# Fitting a two-helix minibinder to ribosomal protein bL9

The surface that the starting binder covered on bL9, a protein of the bacterial large ribosomal subunit, was mostly one face of a helix, where methionines and small nonpolar residues lay among charged ones.

Target sequence: MKVIFLKDFENKGKRGEIKEVKDGFARNFLIPQQIAIEATPSNIRMIEEMEKVAKRKREKKLKQAKEIKKKLKETSITINIKAGQDDKLFGAITSEMIAEAIKKQTNLEIDRHQIVLEEPIKKLGIYKIPVRLAEGIEGEIKVWVVREK

Starting binder, 78 residues: QRKLFEAMVEIMVDFMEKMEEIEERIEEIEEEEEEGGGEEARRERRRLLREYRRIKALARIFFALLQLYLKNQKKDDQ

Here is the predicted structure of the unmutated complex.
Amino acid sequence: MKVIFLKDFENKGKRGEIKEVKDGFARNFLIPQQIAIEATPSNIRMIEEMEKVAKRKREKKLKQAKEIKKKLKETSITINIKAGQDDKLFGAITSEMIAEAIKKQTNLEIDRHQIVLEEPIKKLGIYKIPVRLAEGIEGEIKVWVVREK
Amino acid sequence: QRKLFEAMVEIMVDFMEKMEEIEERIEEIEEEEEEGGGEEARRERRRLLREYRRIKALARIFFALLQLYLKNQKKDDQ
């Protein structure tokens, strides 16, 4: 039986691949689990159109991510926070605080999960924080952590 | 009619993208649980699994509607 894979499945098939498989494997596992469907002309046409739409959306996302990456490179943000005499913060700066500062100061919508911060910032200084924008595209935002007067 | 089909396909792609996002989030939470994550990580994982099942069920229905639409369109073209 010929099937078309809806998603990657181990070494047996890749998403969008049309492949001959044993009838029992298709009927009793791949199709019920929605890993693949029968490669009928209607189903092939449907999958081809879905691939076109997904490709177009990825290209648009990639273009937007590159624009945001360029804007992030040209921009820095400032976070004012209370600190002691040894430059240690009384609190910490989190991904959420950075995302909010980006929105307020640059009007870019960056989700806190896009901010790559292994641990909260606990000292004054200048930080270059990676930002995930799209698959394979990572930007960087300069964050000025300065003493609140 | 062709614009309807394209719109339905776009919705289907949106469902699949949302499912992928939830899968990635679940994998992150599973890593947190292995590193000693608490009850909050377990509750979040359960919430995401419920959302995933709902979206998968809707996607399954919508996929069947797409197949039916194509079957009827082929009949009209003949």
């Amino acid at each position: 039986m010929k099937v078309i894979f809806l998603k990657d499945f181990e070494n047996k098939g890749k998403r969008g691949e049309i492949k001959e498989v044993k009838d029992g494997f298709a009927r009793n596992f791949l199709i019920p689990q929605q890993i693949a469907i029968e490669a009928t002309p209607s189903n092939i046409r449907m999958i081809e159109e879905m691939e076109k739409v997904a490709k177009r959306k990825r290209e648009k996302k990639l273009k937007q991510a590159k624009e945001i990456k360029k804007k992030l490179k040209e921009t820095s943000i400032t976070i004012n926070i209370k600190a002691g005499q040894d430059d240690k913060l009384f609190g910490a700066i989190t991904s959420e605080m950075i995302a909010e500062a980006i929105k307020k100061q640059t009007n870019l919508e960056i989700d806190r999960h896009q901010i790559v911060l292994e641990e909260p910032i606990k000292k004054l200084g200048i930080y270059k924080i990676p930002v995930r924008l799209a698959e394979g595209i990572e930007g960087e935002i300069k964050v000025w952590v300065v003493r609140e007067k | 009619q062709r614009k309807l089909f394209e719109a339905m396909v776009e919705i289907m792609v949106d469902f699949m993208e949302k499912m992928e996002e939830i899968e990635e989030r679940i994998e992150e939470i599973e890593e947190e649980e292995e590193e000693g994550g608490g009850e909050e990580a377990r509750r979040e994982r359960r919430r995401l699994l419920r959302e995933y099942r709902r979206i998968k069920a809707l996607a399954r229905i919508f996929f069947a509607l797409l197949q039916l639409y194509l079957k009827n369109q082929k009949k009209d073209d003949q």

Nothing was measured in the lab: all structures were predicted, and each effect was judged from the computed interface. Each candidate carried mutations in the binder and was compared with the working design, the best one up to that point.

## 1. Y69F + Q73E

Neither Y69 nor Q73, on the binder's second helix, had a steady target contact. The pair was predicted to be tolerated, without gain, and was not kept. F69 remained free, while E73 formed a salt bridge with target R45. Exposed ion pairs compete with water, which may explain the small effect.

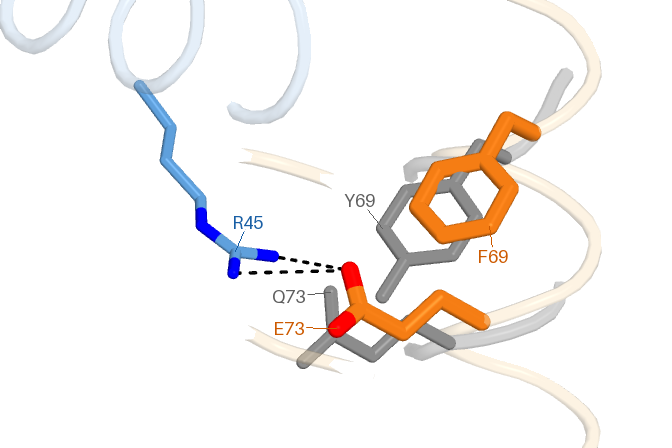
Y69F + Q73E near target R45, with old side chains gray, new ones orange and target residues blue. These views use one predicted model apiece and draw its polar contacts as dashes; the text follows the consensus of the predictions, so the two can differ.

## 2. V13I + L70D

V13, on the first helix, rested against target M50, V53 and A54; L70, on the second, met target S42, R45 and M46. This candidate ranked worse and was dropped. The model could not place it reliably. Isoleucine may have crowded the site, or aspartate may have spoiled a largely nonpolar contact.

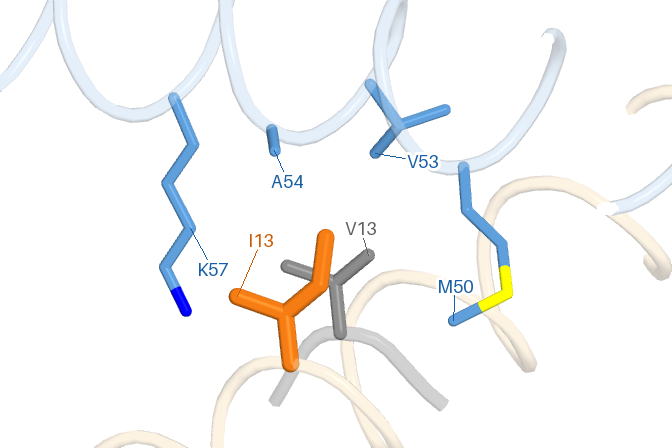
V13I with target M50, V53, A54 and K57.

## 3. E10I + V13I

E10 lay against target V53, a helical turn from V13 and its nonpolar patch. The candidate was far less likely to bind, by the model, and was discarded. Its position was again uncertain. The recurrence of V13I cast suspicion on the extra bulk, although neither candidate isolated it.

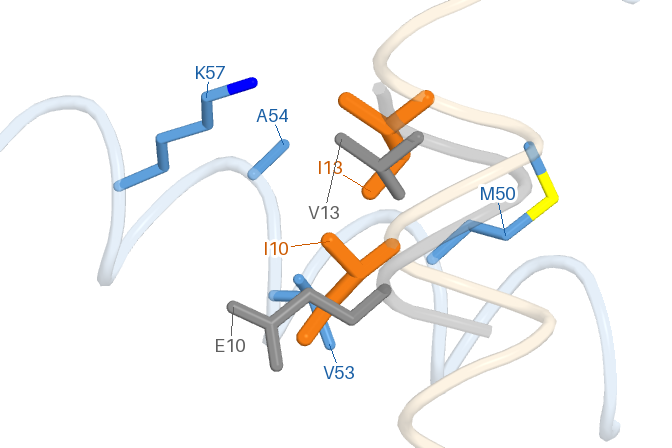
E10I + V13I with target M50, V53, A54 and K57.

## 4. V13S + Q67Y

Alongside V13, this pair changed second-helix Q67, which hydrogen-bonded to target N43 and touched M46. It was predicted to be severely damaging and was set aside. No dependable binding arrangement emerged. Serine offers little nonpolar surface and tyrosine cannot easily mimic glutamine's amide, so either could have been responsible.

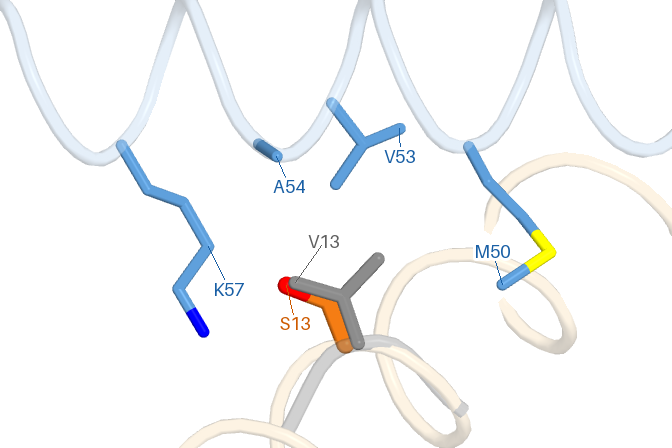
V13S laid onto the earlier design's pose, with target M50, V53, A54 and K57.

## 5. D14E + F63G

First-helix D14 formed a salt bridge with target K57, and second-helix F63 leaned on target I37 and M46. The mutations were predicted to destabilize the complex greatly and were not adopted. The pose became uncertain. Glycine was the likelier cause, since it removes the ring and loosens helices, whereas glutamate preserves aspartate's charge.

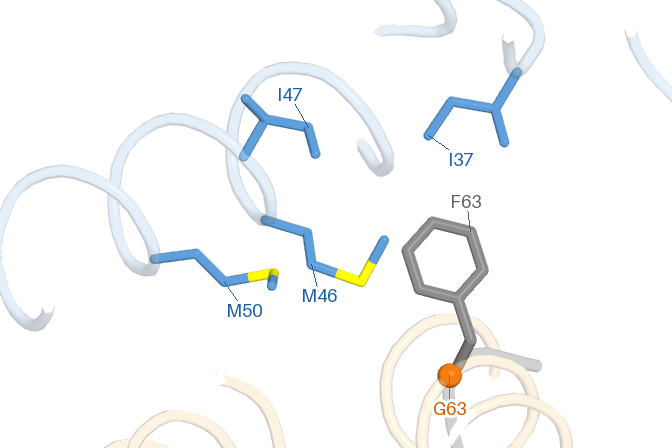
F63G with target I37, M46, I47 and M50.

## 6. E28F

E28, farther along the first helix, had no lasting target contact. Its replacement was predicted to stabilize the complex and entered the working design.

F28 settled against target R112 and H113, on a separate helix. Binder E32 gained a salt bridge to R112, while E10 replaced E17 as a partner of target K57, which V13 now also touched. Aromatic rings pack well against the flat groups of arginine and histidine, so F28 probably supplied a second anchor.

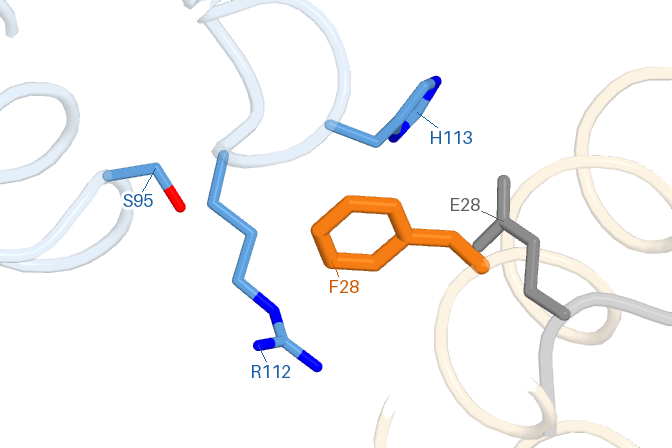
E28F with target S95, R112 and H113.

## 7. M16E + R25K

On the first helix, M16 touched target M50, while R25 now paired with target D111 and lay against H113. The combination was expected to help and was carried forward. K25 preserved arginine's contacts, and E16 traded M50 for a salt bridge with target R15. That charge match was a plausible, though not isolated, source of the gain.

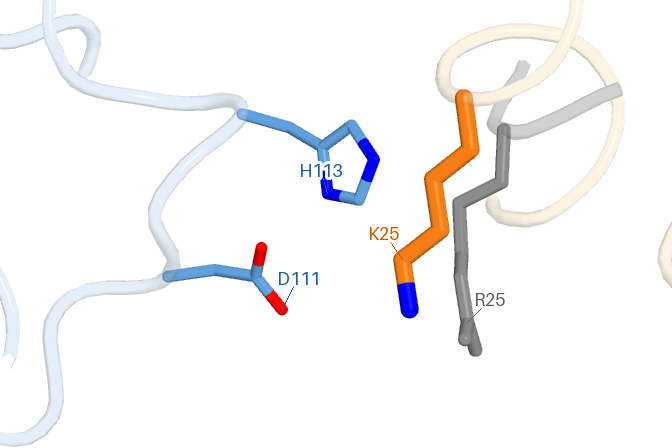
R25K with target D111 and H113.

## 8. F5Y + L66Y

F5, early in the first helix, covered target R45, M46 and E49; second-helix L66 also met M46. The two tyrosines were expected to hurt and were left behind. Y66 retained M46, but Y5 only grazed its former partners. Despite gains elsewhere, binder Q67 and L70 lost M46, suggesting that the hydroxyls disturbed the fit around this methionine.

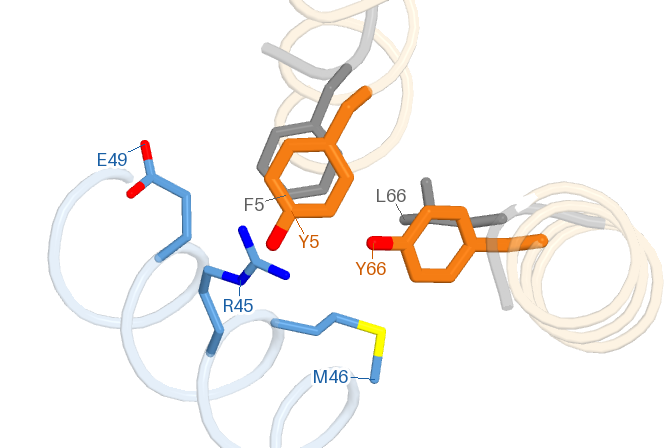
F5Y + L66Y with target R45, M46 and E49.

## 9. E10P + E44D

E10 now formed salt bridges with target R56 and K57, and second-helix E44 with target R112. The candidate ranked worse, leaving the working design unchanged. D44 kept its bridge and added a hydrogen bond to target H113, whereas P10 merely brushed target V53. Proline probably cost more, removing a charge and straining the helix, even though binder E17 and E21 gained salt bridges.

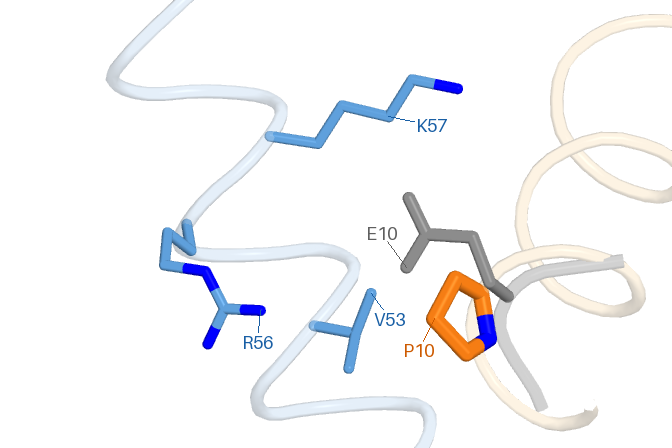
E10P with target V53, R56 and K57.

## 10. E27A

E27, next to F28 on the first helix, made no steady contact with the target. Alanine was predicted to be tolerated but brought no advantage, so glutamate stayed. A27 was equally uninvolved, consistent with a position outside the interface.

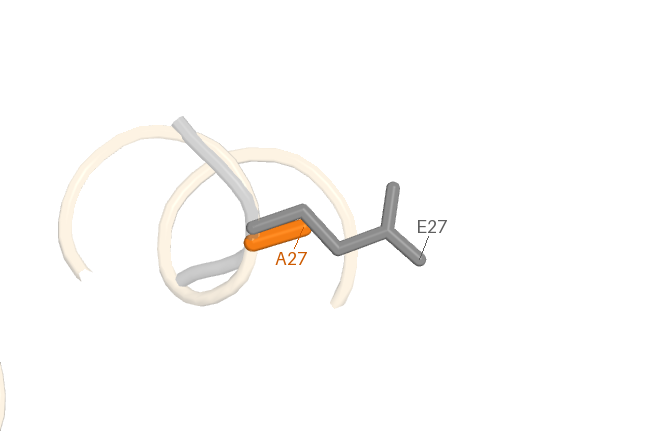
E27A, with no target residue close enough to draw.

## 11. F5L + V13E

F5 lay across target R45, M46 and E49, and V13 against target M50, V53, A54 and K57. The model found this candidate much less likely to bind, and it was rejected. It could not be positioned with confidence. Burying glutamate on a nonpolar patch would be costly, and losing the ring at position 5 may have contributed.

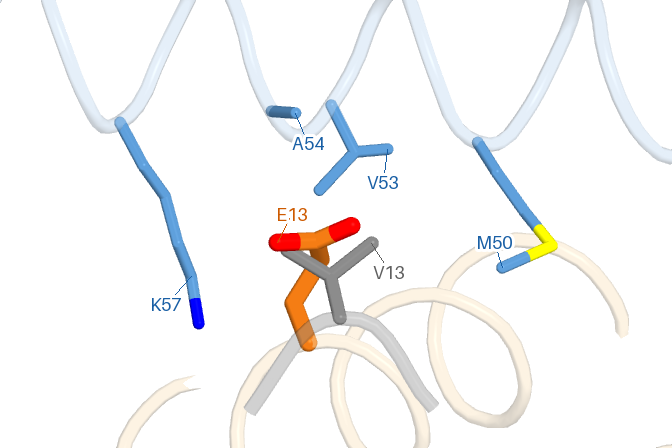
V13E with target M50, V53, A54 and K57.

## 12. V9L + V13Y

V9 sat against target E49, M50 and V53, a turn from V13 and sharing its hold on M50. Enlarging both was predicted to be highly damaging, and the valines stayed. L9 kept the same partners, but Y13 lost M50, and binder E17 no longer rested on target K57. The larger side chains may have prevented a close fit between the helices.

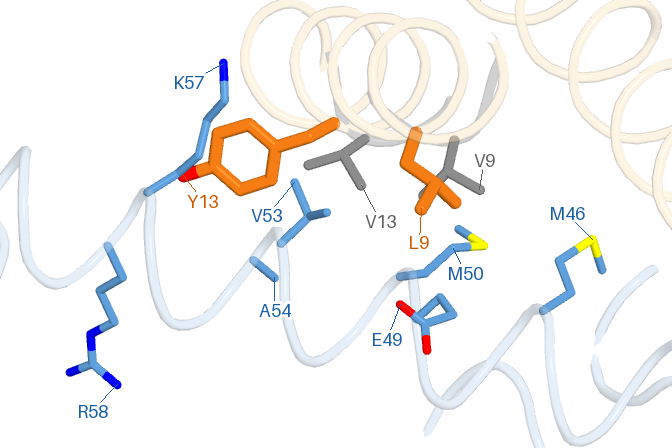
V9L + V13Y with target M46, E49, M50, V53, A54, K57 and R58.

## 13. I29V + E35R

Late in the first helix, I29 skimmed target R112 and H113, and E35 had no steady partner. The pair was predicted to be advantageous and joined the working design. V29 remained marginal, while R35 lightly reached target L117 and E118. A positive charge may have suited E118 better, but such faint contacts did not fully explain the gain.

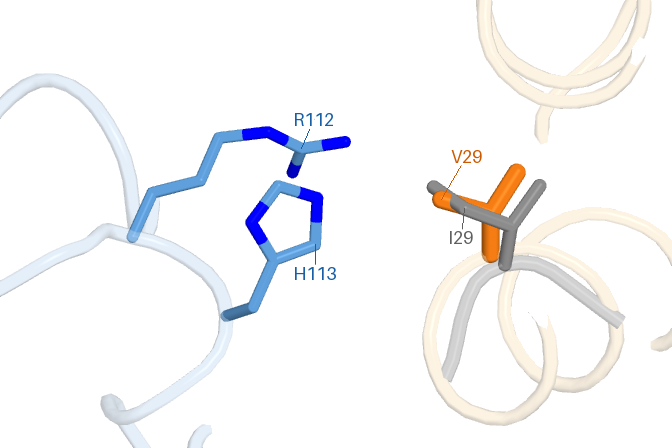
I29V with target R112 and H113.

## 14. R60F + N72A

On the second helix, R60 touched and hydrogen-bonded to target Q34, while N72 had no steady contact. The candidate ranked about level and was not retained. F60 lay against target Q33 and Q34, with a backbone hydrogen bond to the latter; A72 stayed free. Binder F5, M12 and Q67 lost contacts, perhaps offsetting the new packing.

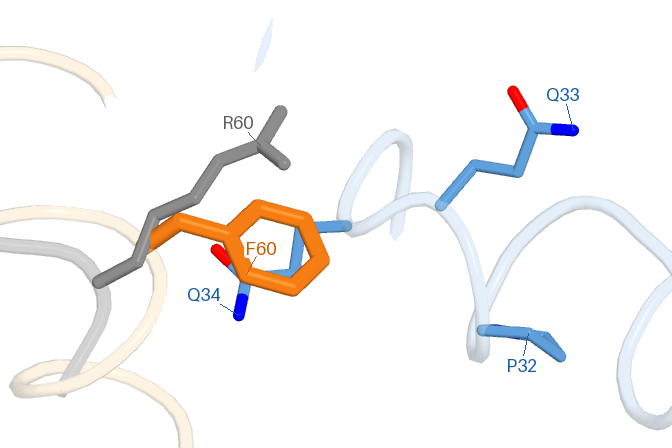
R60F with target P32, Q33 and Q34.

## 15. E6M + L66F

First-helix E6 sat close to the like charge of target E49, and L66 touched target M46. This candidate was more likely to bind, by the model, and became the working design.

M6 now rested against E49, F66 kept M46, and binder F63 gained target Q34, although V9 lost target V53. Relief of charge repulsion probably helped. The ring at position 66 may have too, though tyrosine there had been part of a poorer candidate.

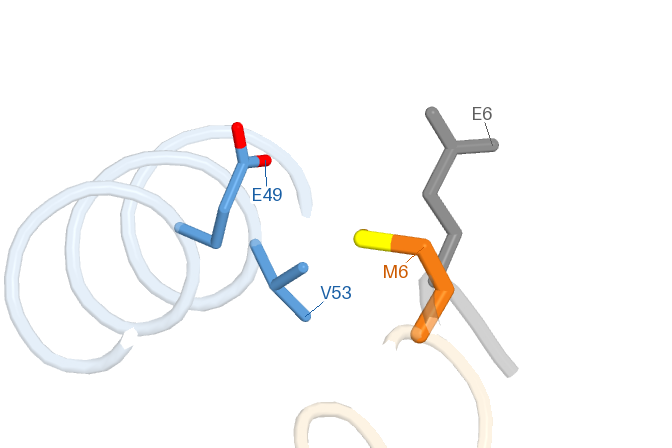
E6M with target E49 and V53.

## 16. M12L

M12, on the first helix, contacted target M50. Leucine was predicted to be neutral and was not carried forward. L12 met the same methionine, suggesting that either medium-sized nonpolar side chain served.

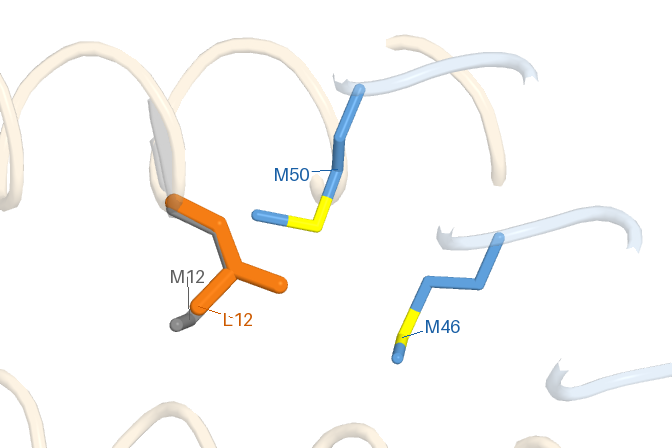
M12L with target M46 and M50.

## 17. E16Y + E44W

E16 paired with target R15, while E44 paired with target R112 and hydrogen-bonded to H113. The aromatic replacements were predicted to destabilize the complex and were dropped. Y16 touched target M50 and W44 lay against R112, but both salt bridges vanished, as did binder E32's to R112 and E17's to target K61. Packing apparently could not replace those charge pairs.

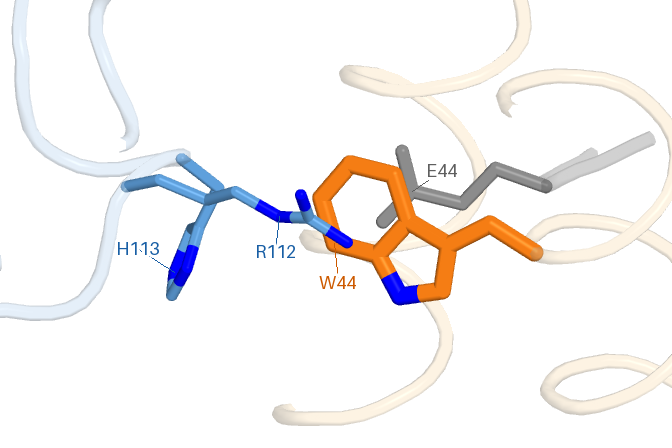
E44W with target R112 and H113.

## 18. F63L

F63 by now reached target L6, Q34, I37 and M46. The smaller side chain was predicted to be tolerated, with no gain, so phenylalanine remained. L63 kept Q34 and M46, and binder K56 came near the like charge of target K7. Some nonpolar bulk seemed sufficient here, without a ring.

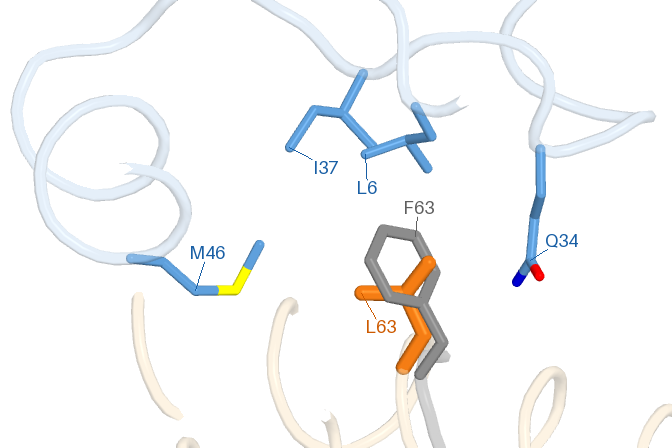
F63L with target L6, Q34, I37 and M46.

## 19. E44L + Q67R

E44 engaged target R112 and H113, and Q67 hydrogen-bonded to target N43. The pair was expected to hurt and was not kept. L44 scarcely reached R112, R67 lay against target I37 instead of N43, and binder R35 lost a hydrogen bond to the backbone of target E118. These lost polar contacts probably mattered, though the mutations were not separated.

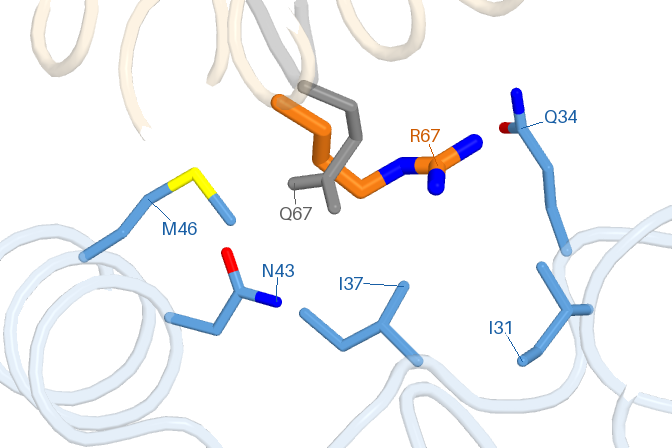
Q67R with target I31, Q34, I37, N43 and M46.

## What the predictions favor

The best design was candidate 15, carrying E6M + M16E + R25K + E28F + I29V + E35R + L66F. It ranked far better than the start, with a confidently predicted interface.

Final binder: QRKLFMAMVEIMVDFEEKMEEIEEKIEFVEEEEERGGGEEARRERRRLLREYRRIKALARIFFALFQLYLKNQKKDDQ

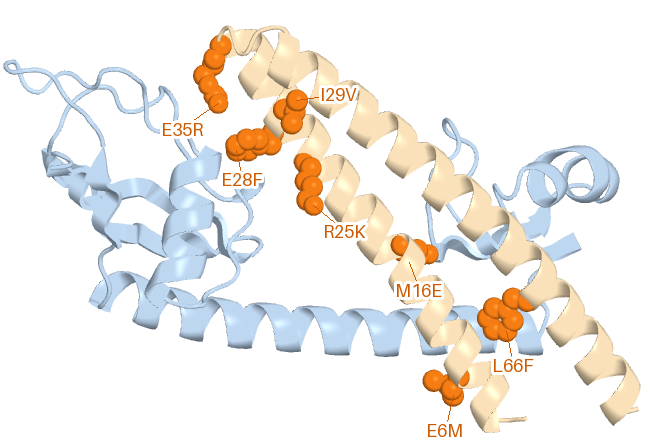
The final complex, with the target pale blue, the binder pale orange and side chains that differ from the start as orange spheres.

The predictions favored a close, nonpolar fit around target M46, M50, V53 and A54. The binder supplied it with small valines at 9 and 13, phenylalanines at 5 and 66, and leucine at 70. Leucine could also serve at 12 and 63. A second anchor came from binder F28 against target R112 and H113, the only gain traced to a single mutation.

Around these anchors, the favored designs matched the target's charges: acids at binder 14, 16, 17, 32 and 44 faced target R15, K57, K61 and R112, while binder K25 and R35 faced target D111 and E118. Binder Q67 offered an amide to target N43, and uncharged M6 avoided repelling target E49.

The predictions argued most consistently against replacing binder V13, though it was never changed alone. With the same caveat, they discouraged proline or glycine in the contacting helices, tyrosine or aspartate beside target M46, and removing the acid at binder position 44.